Antibody Fv variants against a bacterial 4-oxalocrotonate tautomerase domain-containing protein

The starting design is an antibody Fv that sits across a loop and its flanking helices on a bacterial 4-oxalocrotonate tautomerase domain-containing protein. Every structure here, like every gain, loss or lack of change, is a computed estimate rather than a measurement.

Target: MPFVTLYLPKGCNNKALEKSMREITAAGADTLENTLTRMVRVTVFESEPERVYEGGRHVKELYPVVLFRIGPGRSPEAKDSFMDQIAQILHENLKCPKENVRGYVLDNEEGHHFCIGGKPKDFTKEVKK

Starting design: VH: QVQLQESGPGLVKPSETLSLTCTVSGFSIKGKLFHWVRQAPGKGLEWLGVIWSSGSKHYNTPFTSRLTISVDTSKNQFSLKLSSVTAADTAVYYCARAHADILDHWGQGTLVTVSS VL: EIVLTQSPDFQSVTPKEKVTITCRASQSVGNFLHWYQQKPDQSPKLLIKHASELVSGIPSRFSGSGSGTDFTLTINSLEAEDAATYYCQQSFSFPYTFGQGTKLEIK

Co-folded model of the target and the binder:
């Protein structure tokens, strides 16, 4: 199950955020093998703008941070394409330079658990390869 | 303008392999998702399968042994091969581009007749 | 696999009347159900996505409703050009499946 977490400061336009979340969902289904739209989760966390620092200094510019968590079975090429599309979507909708988008791919290897109500779910059933 | 165009032989003999190409113009197929759908004359729509530009595929269950879908990103093309055809495989074949789970662009379709 | 059953299979309708077409799924598909229109010798045309979202450029007389297993396509005040076959399609799981179709004719 692909999980995308966006860290952004408060003040982004709400309609632009909604559009971005829908487009990221579509990009996940378009790029990640054997991925249905319903499998893609996108969550936005907003910070106070004054709590963003880089190099020990307050950052005024928009620097979205993307954490992408995924189980095994997708190619490096698909994950790279998805991250590139996320960066493009945020660039277009949030009006920030694409190079300002920082992304981390967090691959969960075999045997890792996603839990619902404390009960493990096996992601490998959703990916046949 | 985004266009999808199916091409291939309109007539195929029983037991032979049906082979079709979908040529895409107006955008690159890299990082895009494409489907094949067919429709027998006077019948409904039947989903055949989907391919990611990586070459990974998912086929409809009845076709898993006979169907091959492939992609050639250098030619901006998708291909379909259906082996061991019978009269039941006579249909209009469509290629379609997906945006997420939505088939939003369809080719015009090409009729393939299976007959001796 | 998820079976979609449409009702009716065929309907002959007078212009300007309201038409209702139903689609029932064999298991819940959430809102991952779409409606297509197909005129003779043409490719399918997307009308409604995600149960109720009208596609840009489609006349407002078309609407969709439902979630889970029961879905409805409604045409309010039918026009002559609406004579076509209508299909529902689910994208909740692979394989994608279509309903058997509903053919509308205009009297």
């Amino acid at each position: 199950m692909p999980f995308v977490t966006l860290y952004l400061p408060k003040g982004c336009n709400n309609k632009a955020l909604e559009k971005s979340m829908r487009e990221i969902t579509a990009a996940g289904a378009d790029t990640l093998e054997n991925t249905l739209t319903r499998m893609v989760r996108v969550t936005v966390f907003e910070s106070e703008p004054e709590r963003v620092y880089e190099g020990g200094r307050h950052v005024k510019e928009l620097y979205p941070v993307v954490l992408f968590r995924i189980g095994p079975g997708r190619s490096p090429e698909a994950k790279d394409s998805f991250m590139d599309q996320i960066a493009q979507i945020l660039h277009e909708n949030l009006k920030c330079p694409k190079e300002n988008v920082r992304g981390y791919v967090l691959d969960n290897e075999e045997g890792h658990h996603f839990c619902i109500g404390g009960k493990p779910k096996d992601f490998t059933k959703e990916v046949k390869k | 303008q985004v266009q999808l165009q199916e091409s291939g032989p309109g007539l195929v003999k029983p037991s032979e392999t049906l082979s079709l190409t979908c040529t895409v113009s107006g955008f690159s197929i890299k990082g895009k998702l494409f489907h094949w759908v067919r429709q027998a004359p006077g019948k409904g729509l039947e989903w055949l399968g989907v391919i990611w530009s990586s070459g990974s595929k998912h086929y409809n269950t009845p076709f898993t042994s006979r169907l091959t879908i492939s992609v050639d990103t250098s030619k901006n093309q998708f291909s379909l091969k259906l082996s061991s055809v019978t009269a039941a495989d006579t249909a209009v074949y469509y290629c379609a581009r997906a945006h997420a789970d939505i088939l939003d662009h369809w080719g015009q379709g090409t009729l393939v007749t299976v007959s001796s | 696999e998820i079976v979609l059953t449409q009702s009716p299979d065929f309907q002959s309708v007078t212009p300007k009347e309201k038409v209702t077409i139903t689609c029932r799924a064999s298991q819940s598909v959430g809102n991952f159900l779409h409606w297509y229109q197909q005129k003779p010798d043409q490719s399918p045309k997307l009308l409604i996505k995600h149960a109720s979202e009208l596609v840009s450029g489609i006349p407002s007389r078309f609407s969709g409703s439902g979630s889970g297993t029961d879905f409805t396509l409604t045409i309010n005040s039918l026009e002559a050009e609406d004579a076509a076959t209508y299909y529902c399609q689910q994208s909740f799981s692979f394989p994608y499946t279509f309903g058997q179709g509903t053919k509308l004719e205009i009297k």

HC and LC mark the heavy and light chains, each numbered sequentially. HC W52 in CDR-H2 lies along target residues T31 to N34 and hydrogen-bonds to the backbone of target A29 and L32, while HC S54 and H58 bond to target E33 and N34, respectively. HC L33 meets target D30, HC A100 meets target A26 and D30, and HC D101 holds target T37. LC F32, F92 and F94 cover target L36 to R38.

HC L33->P + LC F92->W makes predicted affinity much higher. The proline still rests against target D30, and the tryptophan keeps both the packing and the backbone hydrogen bond with target R38. Neighbouring HC K32 gains a salt bridge to target D30, perhaps because proline restricts the shape of CDR-H1, though neither mutation is tested alone. This design becomes the parent, the running best on which further mutations are made.

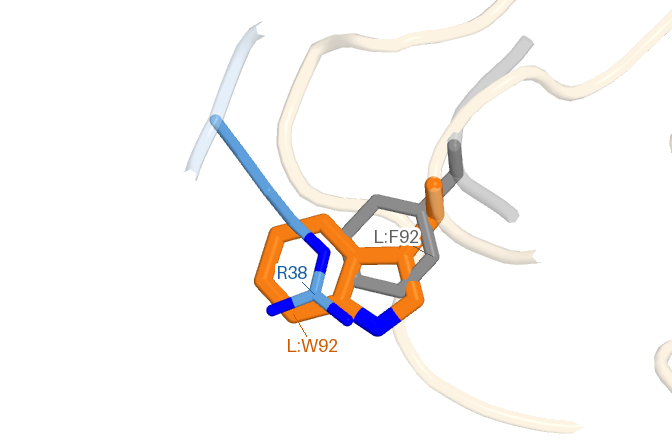
LC F92->W beside target R38, with the old side chain gray, the new one orange and the target blue. Only one of the repeated predictions is pictured each time, with dashes for its possible hydrogen bonds; the text counts only contacts that most of the models share.

With HC P33->Y + HC A100->L, the design is predicted to bind far worse. In the parent, these compact residues lie against target D30 and A26. The variant has no reliable pose, so crowding by the larger side chains is only a guess. The parent stays.

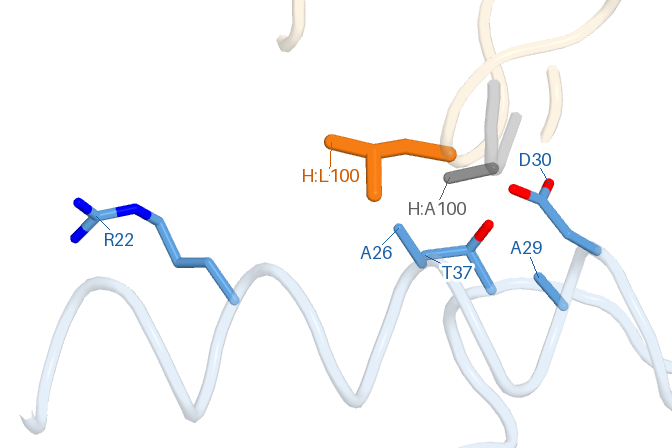
HC A100->L overlaid on the parent's pose, near target A26, A29 and D30.

HC K57->S + LC S93->D strengthens the modelled interaction. LC S93 only grazes target L36 and R38, whereas aspartate forms a salt bridge with that arginine. HC position 57 is peripheral with either residue, so the charge pair is the more visible explanation, although unproven. Both mutations carry forward.

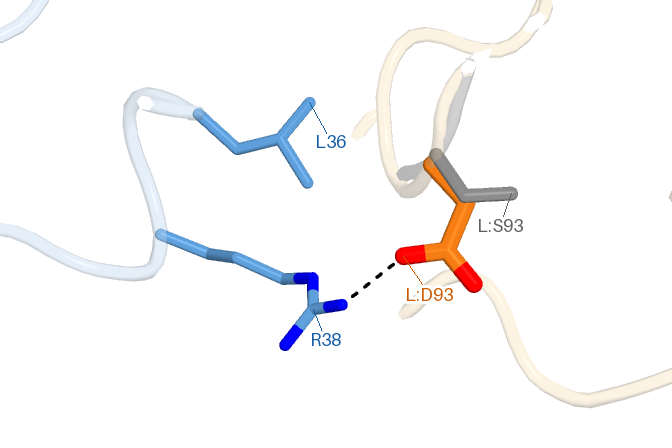
LC S93->D with target L36 and R38.

For HC S56->G + LC Y96->L, predicted affinity is higher. Glycine gives up most of the serine's contact with target E33, and LC position 96 only skims target L36 before and after. The contacts do not explain the gain. This design is the new parent.

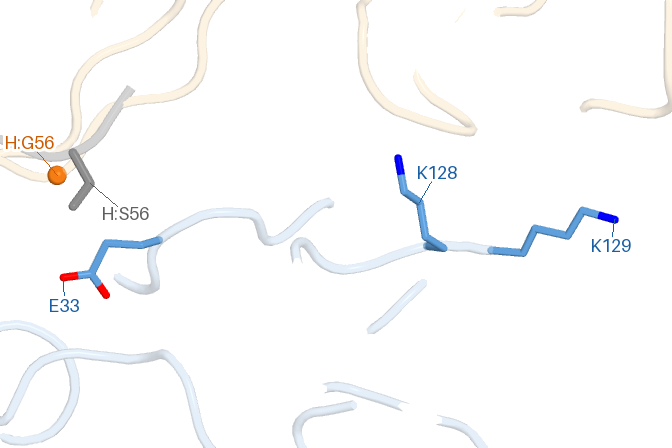
HC S56->G with target E33, K128 and K129.

HC P33->H + LC F32->Y weakens the modelled interaction. Histidine adds a hydrogen bond to the backbone of target D30, but HC K32 loses its packing and salt bridge there. The tyrosine stays against target R38 and leaves T37. Either loss could outweigh the new bond, and neither mutation is kept.

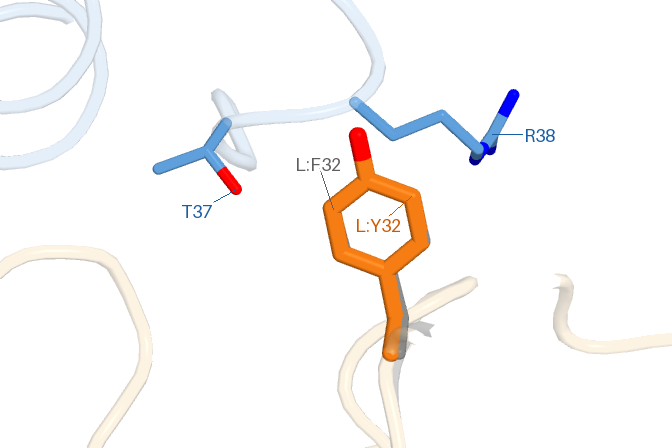
LC F32->Y with target T37 and R38.

HC H58->Q + LC L96->F leaves predicted affinity about the same. Glutamine drops the histidine's hydrogen bond to target N34. Phenylalanine reaches target L36 more fully than leucine does, while LC F32 loses contact with target T37. These changes may cancel or may each matter little. The parent is retained.

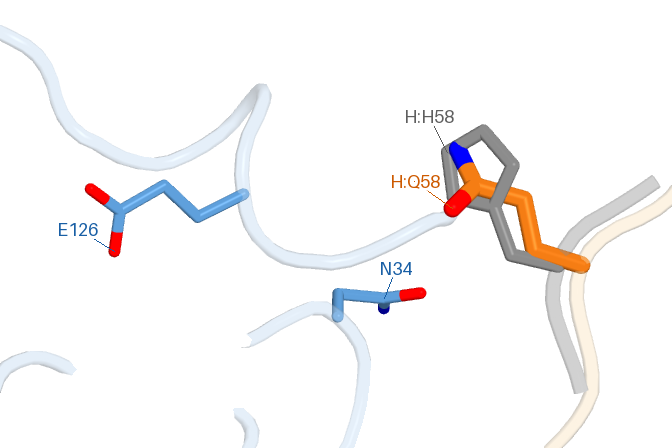
HC H58->Q with target N34 and E126.

The design with HC K30->T + HC H58->Q is predicted to bind about as well as the parent, which it does not replace. HC position 30 has no lasting contact with the target as lysine or threonine. The hydrogen bond to target N34 is again lost without evident cost, suggesting that it contributes little.

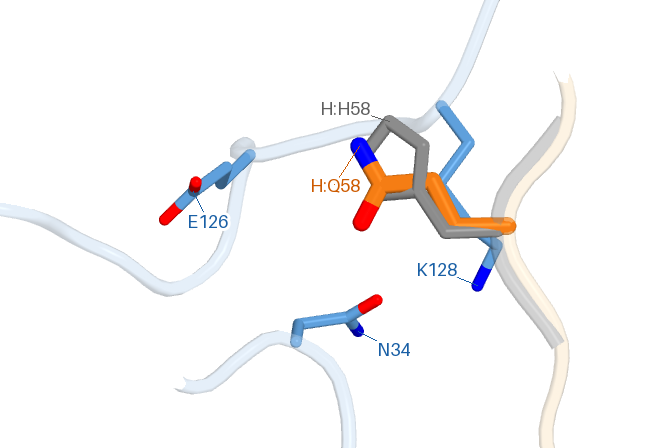
HC H58->Q with target N34, E126 and K128.

After HC H58->N + LC F32->Y, the modelled interaction is essentially unchanged, and the parent stays. Asparagine preserves the hydrogen bond to target N34, and tyrosine again touches target R38 without T37. Since tyrosine is tolerated here, HC P33->H is the likelier cause of the earlier decline.

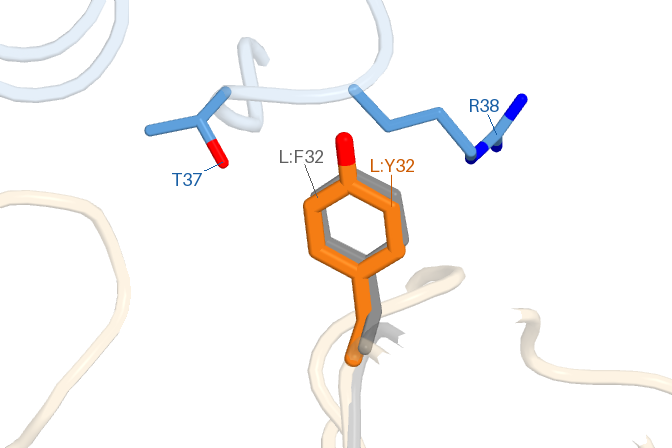
LC F32->Y beside target T37 and R38.

HC W52->R + LC L96->F lowers predicted affinity and is not kept. Arginine retains the hydrogen bonds to the backbone of target A29 and L32 and also bonds to that of T35, but no longer lies against N34. The phenylalanine contacts target L36, as it does in the earlier neutral pair. That points to the loss of tryptophan, whose broad, rigid ring probably fits this loop better than a flexible, charged chain.

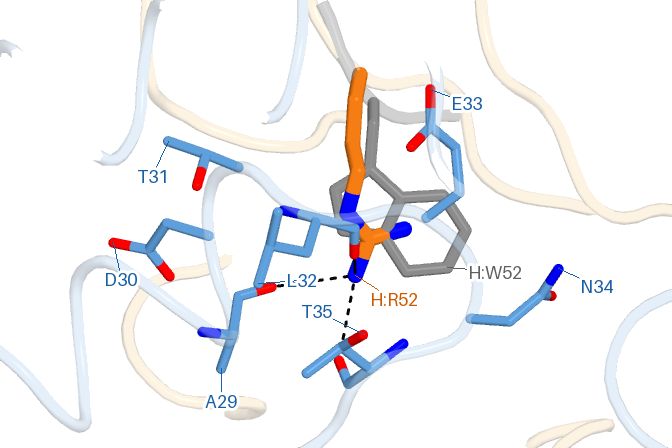
HC W52->R along target residues A29 to T35.

With HC S54->D + LC F94->L, the modelled interaction gets weaker. Serine hydrogen-bonds to target E33, whereas aspartate brings a negative charge close to it, a likely penalty despite a new bond to target S75. Leucine keeps the phenylalanine's contacts with target N34 and L36, though its smaller surface may also cost something. The parent stands.

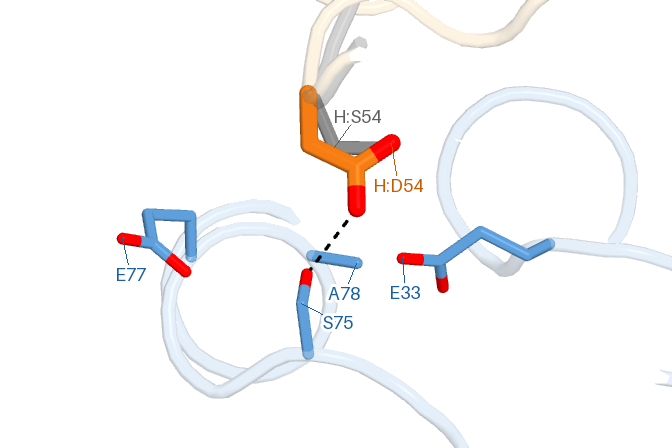
HC S54->D with target E33, S75, E77 and A78.

HC K32->R + HC A100->L gives much lower predicted affinity, and both are dropped. Arginine maintains the lysine's packing and salt bridge with target D30. Leucine still meets target A26, but the backbone hydrogen bond from HC position 100 to target D30 disappears. A bulkier side chain plausibly holds CDR-H3 away from the helix.

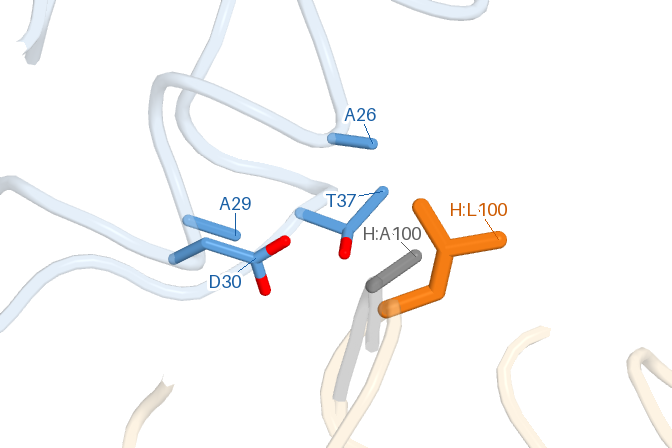
HC A100->L with target A26, A29, D30 and T37.

The design carrying HC W52->L + HC A100->F is predicted to bind far worse and is set aside. It cannot be placed on the target with confidence, so its contacts are unknown. Leucine lacks the tryptophan's ring and side-chain hydrogen-bond donor, while phenylalanine adds bulk where alanine faces target A26. Both may contribute.

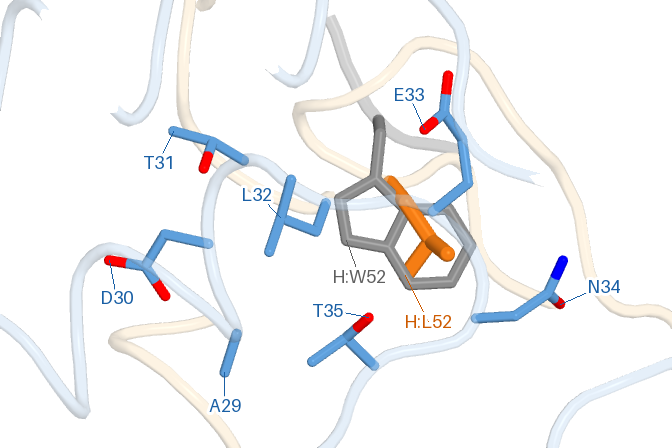
HC W52->L overlaid on the parent's pose, along target A29 to T35.

HC P33->L + LC F94->T makes the modelled interaction much weaker. Leucine still touches target D30, but HC K32 loses its salt bridge and packing there, as with histidine in place of the proline. Small, polar threonine only brushes target L36, where phenylalanine covers both N34 and L36. The loss cannot be assigned to one chain, and the parent remains.

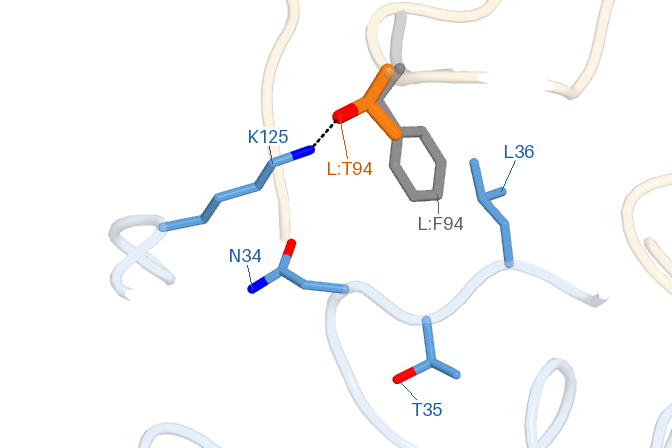
LC F94->T with target N34, T35, L36 and K125.

For LC W92->D + LC D93->K, predicted affinity holds about level. Lysine gives up the salt bridge to target R38, but the new aspartate next door forms its own, while losing the backbone hydrogen bond seen with tryptophan. The arginine appears to accept an acidic partner from either position. The parent is kept.

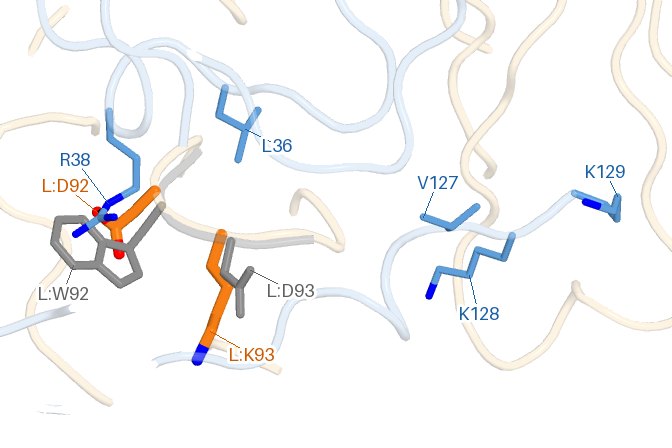
LC W92->D + LC D93->K with target L36, R38 and V127 to K129.

LC W92->F + LC F94->Y makes little difference to the modelled interaction and is not adopted. Phenylalanine keeps the packing and backbone hydrogen bond with target R38, and tyrosine still covers target N34 and L36. These aromatic swaps seem tolerated, which suggests that the large gain in the first design owes more to HC P33 than to LC W92.

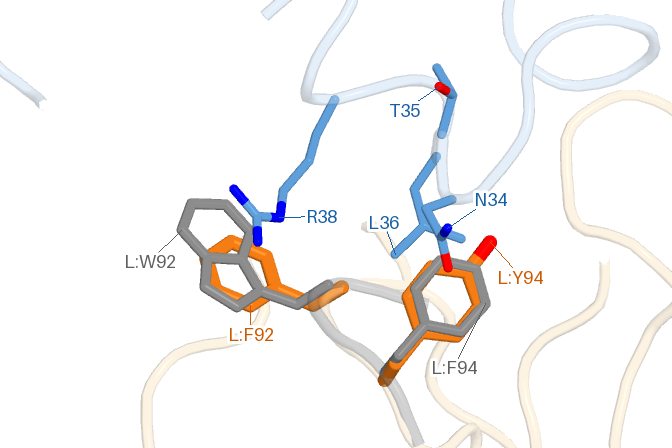
LC W92->F + LC F94->Y with target N34, T35, L36 and R38.

With HC G31->Y + HC D101->S, predicted affinity is similar to the parent's, and neither mutation carries forward. HC position 31 stays at the fringe, near target D30 and Q85. Serine keeps the aspartate's contact with target L36 and its hydrogen bond to the T37 backbone, but loses the other T37 contacts, which may be dispensable.

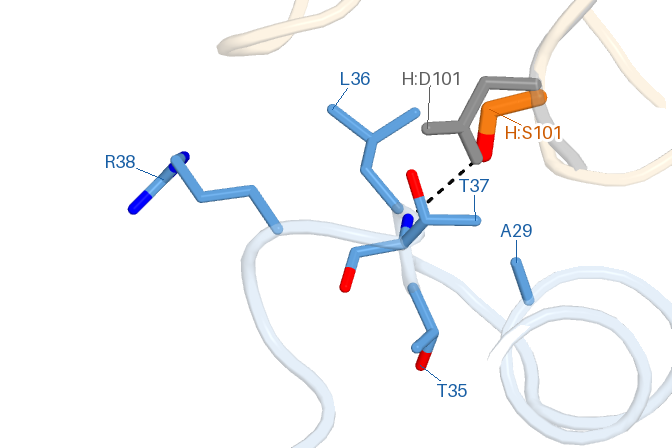
HC D101->S with target A29 and T35 to R38.

The best design overall carries HC L33->P + HC S56->G + HC K57->S + LC F92->W + LC S93->D + LC Y96->L. It is predicted to bind far better than the start, with a confidently modelled interface.

Final design: VH: QVQLQESGPGLVKPSETLSLTCTVSGFSIKGKPFHWVRQAPGKGLEWLGVIWSSGGSHYNTPFTSRLTISVDTSKNQFSLKLSSVTAADTAVYYCARAHADILDHWGQGTLVTVSS VL: EIVLTQSPDFQSVTPKEKVTITCRASQSVGNFLHWYQQKPDQSPKLLIKHASELVSGIPSRFSGSGSGTDFTLTINSLEAEDAATYYCQQSWDFPLTFGQGTKLEIK

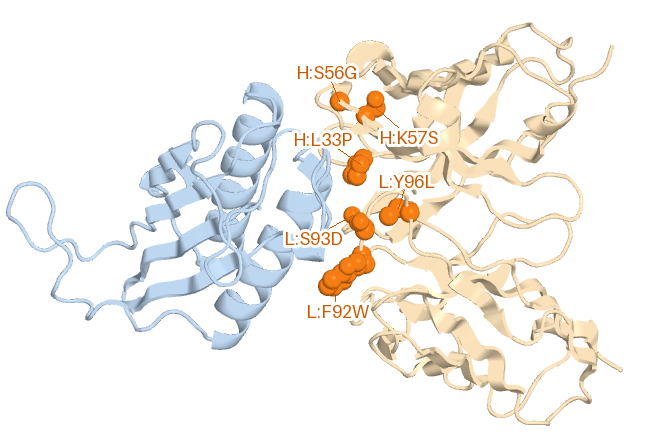
The final complex, with the target pale blue, the binder pale orange and side chains that differ from the start as orange spheres.

The predictions favor a close fit to the helix bearing target A26 and D30: a positive side chain at HC 32, proline at HC 33 and a small alanine at HC 100. Along the target loop, they favor tryptophan at HC 52, an uncharged hydrogen-bonding residue at HC 54 facing target E33, and an aromatic ring at LC 94 over target N34 and L36. Target R38 suits aromatic packing from LC 32 and an acid at LC 92 or 93. HC 30, 31, 58 and 101 appear more permissive.

Because the mutations come in pairs, these preferences are inferences. The predictions favor avoiding bulk at HC 100, negative charge beside target E33, a small polar residue at LC 94, and the replacement of HC P33 or HC W52.